Q: The target is a bacterial 4Fe-4S Mo/W bis-MGD-type domain-containing protein, possibly one domain of it: MEKKDMVCIVCPMSCKVTFDLNEDGSITKVEGHSCPRGENYVRKELTNPTRMLTSTIKIEGAFYDRLPVITSSDIPKSKLFDVMKEINKTTIKAPVKAKDVLIANVCGLGVDIIASRSMQAVENK

The starting design is an 88-residue minibinder: VSKISKKELGEKVKELVKGVPDKDMAAFILLMKREVISSNLRDKTDRMMVGYEFSDAKRFAEESGQKEAFDALEEMQKLHLRVYGLHQ

This is the structural model for those sequences.
Amino acid sequence: MEKKDMVCIVCPMSCKVTFDLNEDGSITKVEGHSCPRGENYVRKELTNPTRMLTSTIKIEGAFYDRLPVITSSDIPKSKLFDVMKEINKTTIKAPVKAKDVLIANVCGLGVDIIASRSMQAVENK
Amino acid sequence: VSKISKKELGEKVKELVKGVPDKDMAAFILLMKREVISSNLRDKTDRMMVGYEFSDAKRFAEESGQKEAFDALEEMQKLHLRVYGLHQ
């Protein structure tokens, strides 16, 4: 059992929430929150944290060398670096339209890497 | 220099993006703001990933000649540190 804390980001109060983290991963004695959302936030964050990911991807045939991209939905925090690795290994070709799927079902997560903007092809690069 | 709330961070970033001429880049920064606000800099994984996202976005802004976007990203990064009292 280990006593830990984190800051709840659900509301402007920014409560410092303290809790006990047991060896089996269970959470007890959640305190310091001003509302029930603080406990819910802590429990979700410790059990199944998810994040949207923003990045850039290598693009050929465009005026710029990189294209801004985003995940189509939240992905597990534990997979963030795996997804980053797949993005960094991928090169796409212009032209691209905003919302084009650039990597489908990345890392088997049911989430796509999509273009966050359009980018036109350049003639005779 | 005092700490700020995550709400204040969000409001300040909304003002910063008004100075970004490329509307696609402004929208991208606002999406990134959402992820920055949800992160916890006291968590090593969040800190590393947010740092990577800032470095990558700033590199794109620099390579594409978008000075205003680069400056907005740097300021957002500094504001994020202020939320945690980690600013210099």
């Amino acid at each position: 059992m280990e006593k830990k804390d984190m800051v709840c980001i659900v509301c402007p109060m920014s409560c410092k929430v303290t809790f006990d983290l047991n060896e089996d991963g269970s959470i007890t004695k959640v305190e310091g929150h001003s509302c029930p959302r603080g406990e819910n936030y802590v429990r979700k964050e410790l059990t199944n944290p998810t994040r949207m990911l923003t990045s850039t991807i290598k693009i050929e045939g465009a005026f710029y060398d990189r294209l801004p991209v985003i995940t189509s939905s939240d992905i597990p925090k534990s997979k963030l670096f795996d997804v980053m690795k797949e993005i960094n290994k991928t090169t796409i070709k212009a032209p691209v339209k905003a919302k084009d799927v650039l990597i489908a079902n990345v890392c088997g997560l049911g989430v796509d890497i999509i273009a966050s903007r359009s980018m036109q092809a350049v003639e005779n690069k | 220099v005092s700490k700020i709330s995550k709400k204040e961070l969000g409001e300040k970033v909304k003002e910063l993006v008004k100075g970004v001429p490329d509307k696609d880049m402004a929208a991208f920064i606002l999406l990134m703001k959402r992820e920055v606000i949800s992160s916890n800099l006291r968590d090593k994984t969040d800190r590393m990933m947010v740092g990577y996202e800032f470095s990558d976005a700033k590199r794109f802004a620099e390579e594409s000649g978008q000075k205003e976007a680069f400056d907005a990203l740097e300021e957002m990064q500094k504001l994020h540190l202020r939320v945690y009292g980690l600013h210099q």

Where do they meet?

A: The binder's second and third helices cover target strands that include Thr54, Thr56 and Pro68, and a helical patch bearing Leu80, Phe81 and Met84. The target's Arg51, Lys77 and Arg117 add positive charge. All structures here, and all verdicts on whether a swap helps binding, are computed rather than measured.

Q: Taking the start as the reference, what does S38K do?

A: It ranks better and becomes the reference. Ser38, in the binder's second helix, hardly reaches the target. Lysine extends to the target's Ile9 and Arg51, hydrogen-bonds to its Thr50 backbone and forms a salt bridge with its Asp74. Those gains apparently outweigh the like charge of Arg51.

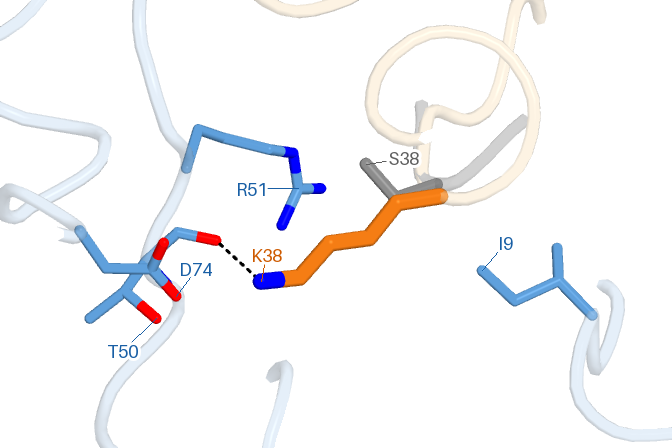
S38K beside target Ile9, Thr50, Arg51 and Asp74, with the old side chain gray, the new one orange and target residues blue. In every panel, a dashed line is a polar contact in that particular model; a bond that most other predictions lack is treated as absent in the text.

Q: And F60D, in the third helix?

A: This swap is predicted to destabilize the complex severely. The binder's Phe60 lies against target Tyr64, Arg66, Pro68 and Met119, whereas aspartate yields no reliable bound structure. A small, charged group probably cannot replace the ring's broad packing, even near an arginine.

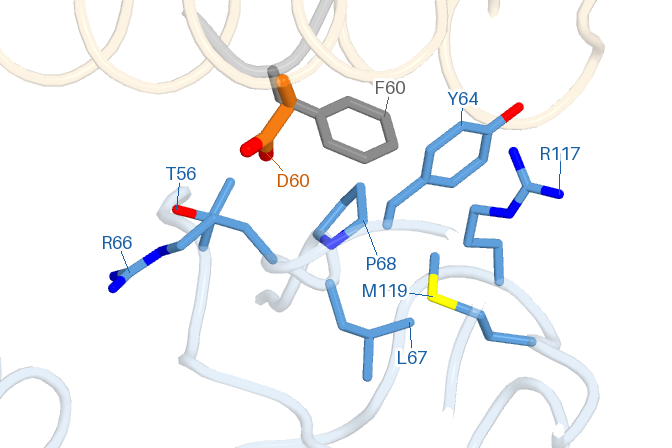
F60D overlaid on the reference pose, among target Tyr64, Arg66, Pro68 and Met119.

Q: How does R34V fare?

A: Far worse than the reference. Arg34, in the binder's second helix, only grazes target Met52 and Asp74, yet the valine candidate cannot be placed with confidence. Such faint contacts don't explain the loss.

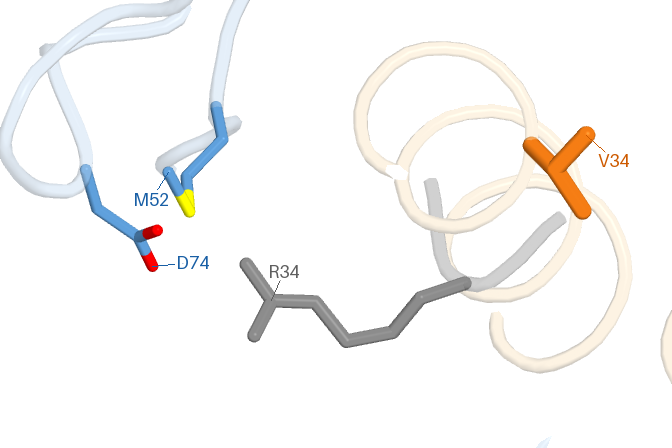
R34V overlaid on the reference pose, near target Met52 and Asp74.

Q: What about S39Y?

A: It is expected to enhance affinity greatly, and joins S38K in the reference. Serine at this binder loop position scarcely meets target Arg51. Tyrosine rests against that residue and target Leu80, and hydrogen-bonds to the target's Met52 backbone. It seems to fill unused space while anchoring its polar tip.

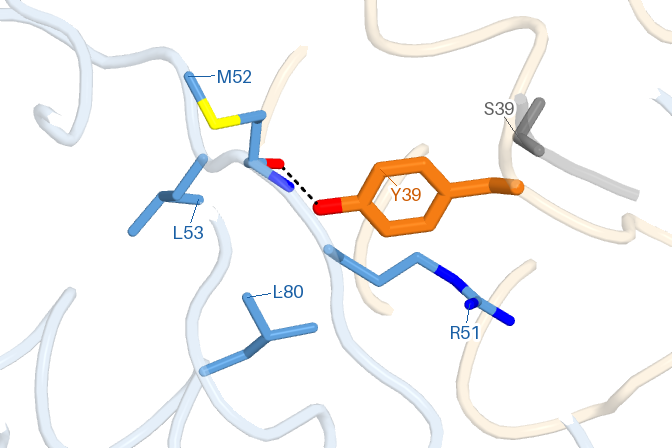
S39Y with target Arg51, Met52, Leu53 and Leu80.

Q: What happens with D22L?

A: The candidate ranks worse. Asp22, in a binder loop, hydrogen-bonds to target Tyr64, while leucine merely brushes target Arg117. The binder's Met25 gains packing, but its Asp24 loses a salt bridge to Arg117 and its Phe28 leaves target Pro68. The new packing probably fails to repay those losses.

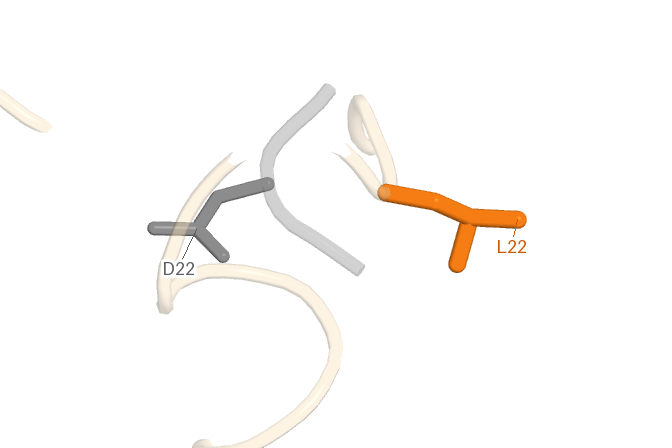
D22L with the earlier binder overlaid on the new pose and no target residue near enough to draw.

Q: And F60D, now with Tyr39 in the binder?

A: Again it is predicted to be very harmful. The ring's contacts with target Thr56, Tyr64, Arg66 and Pro68 give way to an uncertain binding arrangement. Tyr39 apparently cannot compensate.

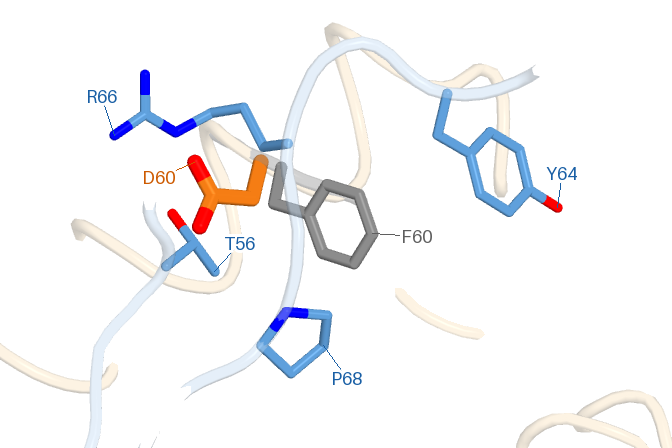
F60D overlaid on the reference pose, beside target Thr56, Tyr64, Arg66 and Pro68.

Q: What does S64V do?

A: It is expected to reduce affinity sharply. Serine and valine both touch target Tyr64 from the binder's third helix. With valine, the binder's Phe60 loses that tyrosine, its Lys38 loses target Ile9, and its Glu63 approaches target Asp65. Charge repulsion or valine's poor fit in helices might contribute.

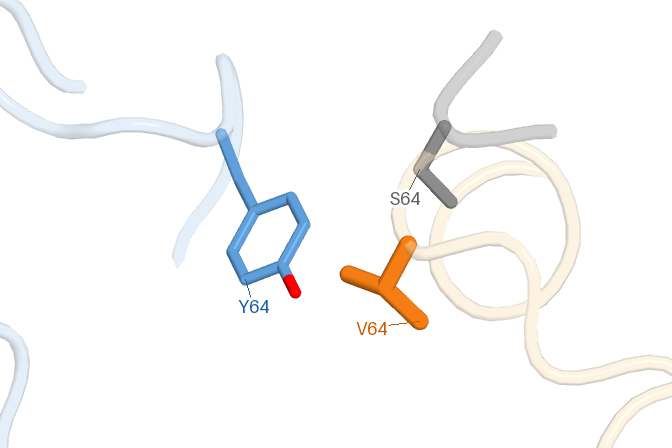
S64V next to target Tyr64.

Q: How about F60Y?

A: It is predicted to be harmless, ranking about level, so the reference keeps Phe60. Tyrosine preserves packing against target Thr56, Arg66 and Pro68, though not Tyr64, suggesting that an aromatic ring is what matters. The shifts seen with S64V recur here without penalty, so they explain that candidate poorly.

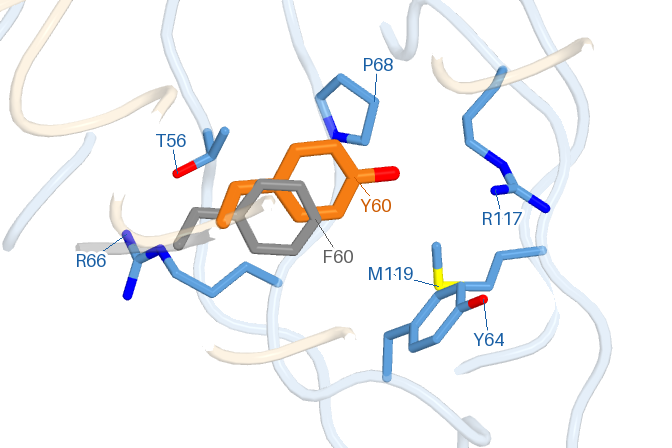
F60Y among target Thr56, Tyr64, Arg66 and Pro68.

Q: Where does Q66F rank?

A: Much worse. Gln66, in a binder loop, only skims target Tyr64. Phenylalanine packs against it, and binder Glu35 gains target Ile70, but binder Tyr39 loses target Leu80. That may be a poor trade, although the contacts don't clearly account for so large a drop.

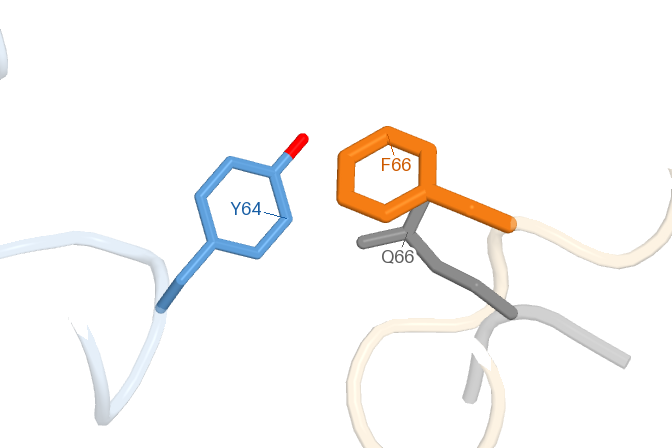
Q66F beside target Tyr64.

Q: What comes of D46H?

A: The complex is predicted to be strongly destabilized. Asp46, in the binder's third helix, forms salt bridges with target Arg51 and Lys77, despite target Glu45 nearby. Histidine gives no trustworthy pose, plausibly because a bulkier, mostly neutral ring cannot pair with those positive charges.

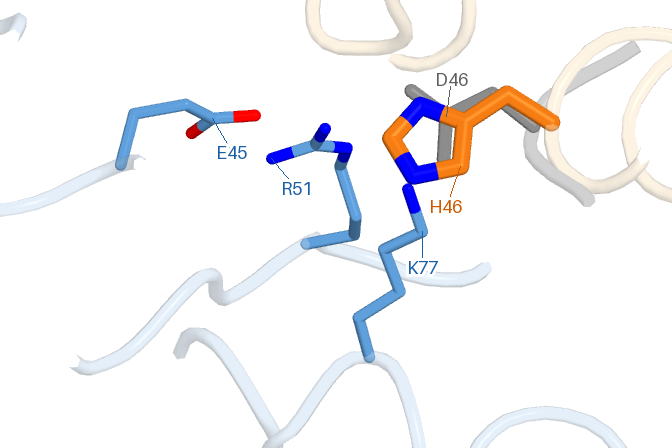
D46H overlaid on the reference pose, with target Glu45, Arg51 and Lys77.

Q: And D43N?

A: That candidate ranks far worse. The binder's Asp43 forms a salt bridge from its loop to target Lys77, and asparagine leaves only a hydrogen bond. Since the two side chains are similar in shape, the charge seems to be what counts.

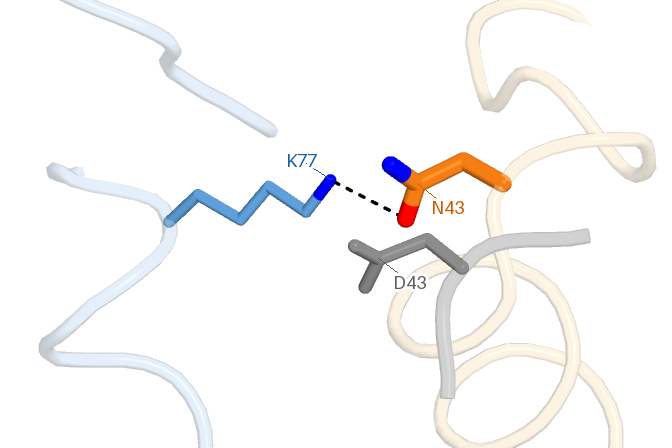
D43N beside target Lys77.

Q: What is the effect of Y52N?

A: It is predicted to be harmful. Tyr52, in the binder's third helix, covers target Phe81 and Met84, while asparagine reaches only Met84. A short polar group presumably covers this greasy patch less well.

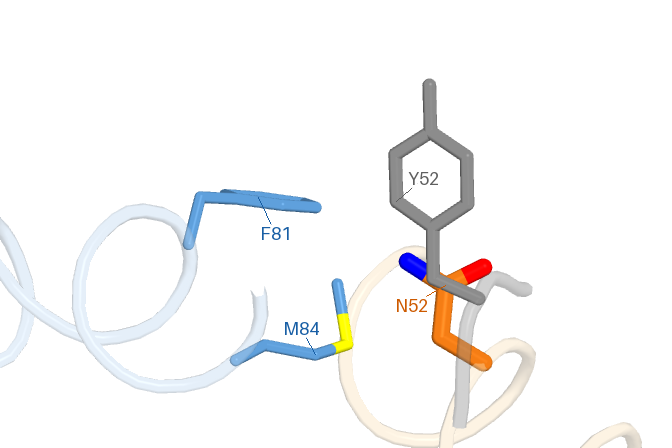
Y52N with target Phe81 and Met84.

Q: How does E53F compare?

A: A large reduction in affinity is expected. Glu53, in the same binder helix, touches target Leu53 and hydrogen-bonds to both backbone and side chain of target Thr54. Phenylalanine contacts both residues but cannot make those bonds, which likely matters. Some packing elsewhere also goes, including binder Met48 against target Phe81.

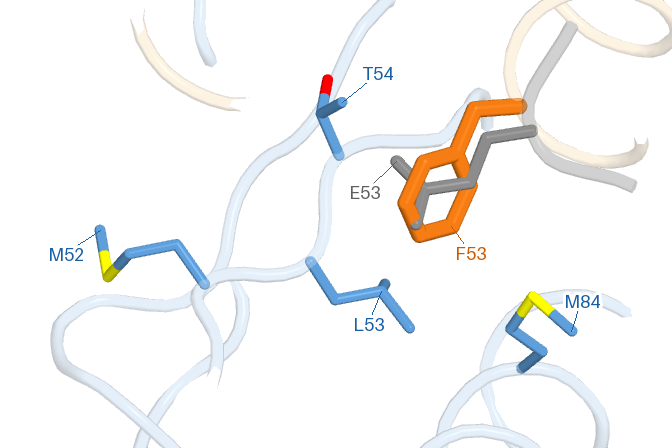
E53F among target Met52, Leu53, Thr54 and Met84.

Q: What about D43T?

A: It ranks far worse. Threonine gives up the salt bridge to target Lys77 and makes no lasting target contact. With both neutral replacements faring badly, this binder position appears to need a negative charge.

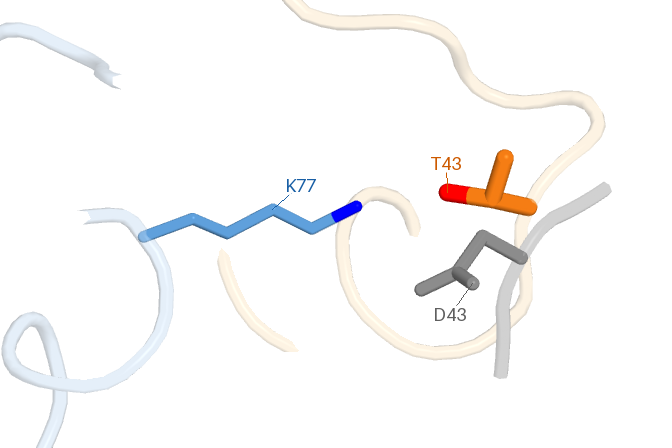
D43T near target Lys77.

Q: And M49L?

A: This swap is predicted to destabilize the complex. Either side chain reaches from the binder's third helix to target Leu80, Phe81 and Met84, though with leucine the binder's Thr45 loses target Lys77. The contacts reveal little, but flexible methionine may fit better than branched leucine.

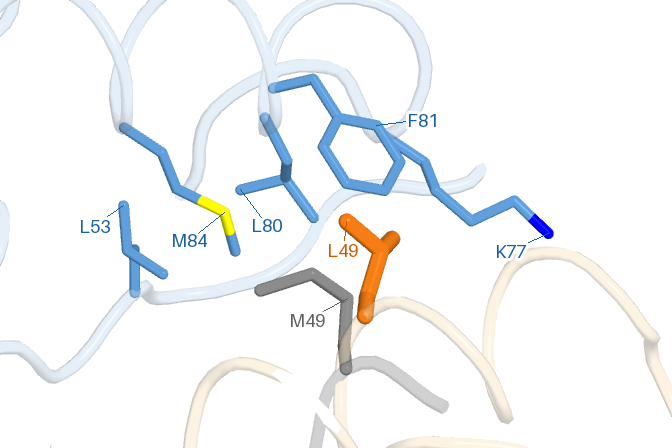
M49L among target Lys77, Leu80, Phe81 and Met84.

Q: What does E35V do?

A: It is predicted to be helpful, and enters the reference. Both side chains sit against target Met52 and Thr54 from the binder's second helix, and binder Lys38 loses target Ile9. No new contact explains the gain. Valine may offer similar packing without the cost of partly burying a charge.

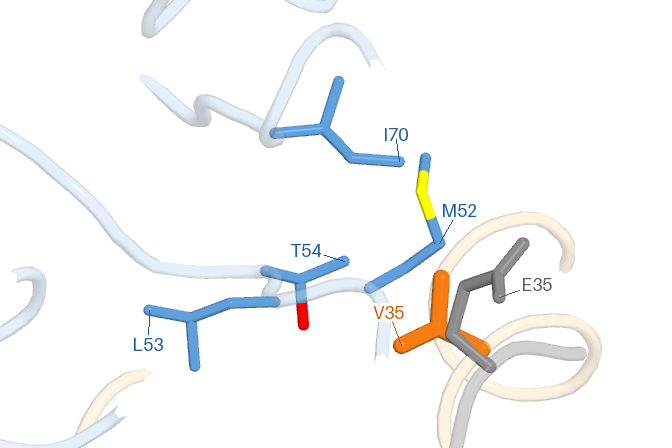
E35V with target Met52, Leu53, Thr54 and Ile70.

Q: Which candidate is best overall?

A: The one carrying E35V, S38K and S39Y, which ranks far better than the start: VSKISKKELGEKVKELVKGVPDKDMAAFILLMKRVVIKYNLRDKTDRMMVGYEFSDAKRFAEESGQKEAFDALEEMQKLHLRVYGLHQ

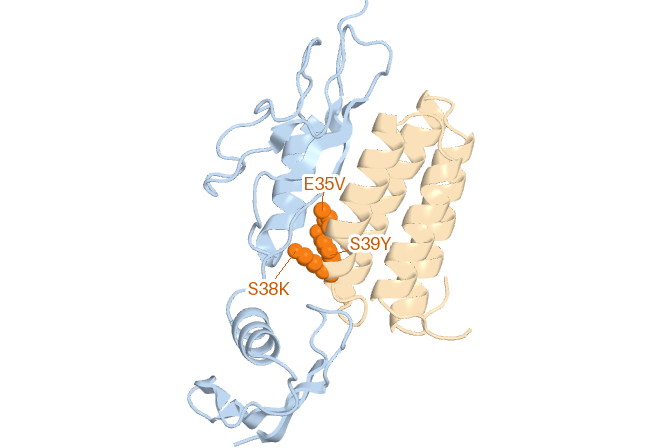
The whole final complex, with the target pale blue, the binder pale orange and the side chains from E35V, S38K and S39Y as orange spheres.

Q: So what does this target want from a binder?

A: The predictions favor broad nonpolar packing alongside well-placed polar partners. For packing, the binder does best with an aromatic ring at position 60 against target Arg66 and Pro68, with its Met49 and Tyr52 over target Phe81 and Met84, and with its Val35 on target Met52. Its Tyr39 adds both packing and a backbone hydrogen bond, and lysine is preferred to serine at position 38.

On the polar side, they favor binder Asp43 and Asp46 facing the target's Lys77 and Arg51, and binder Glu53 bonding to target Thr54. They argue against neutralizing those acids, replacing interface rings with small polar groups, or assuming that any hydrophobic swap helps, since those at binder positions 22, 34, 64 and 66 all rank worse.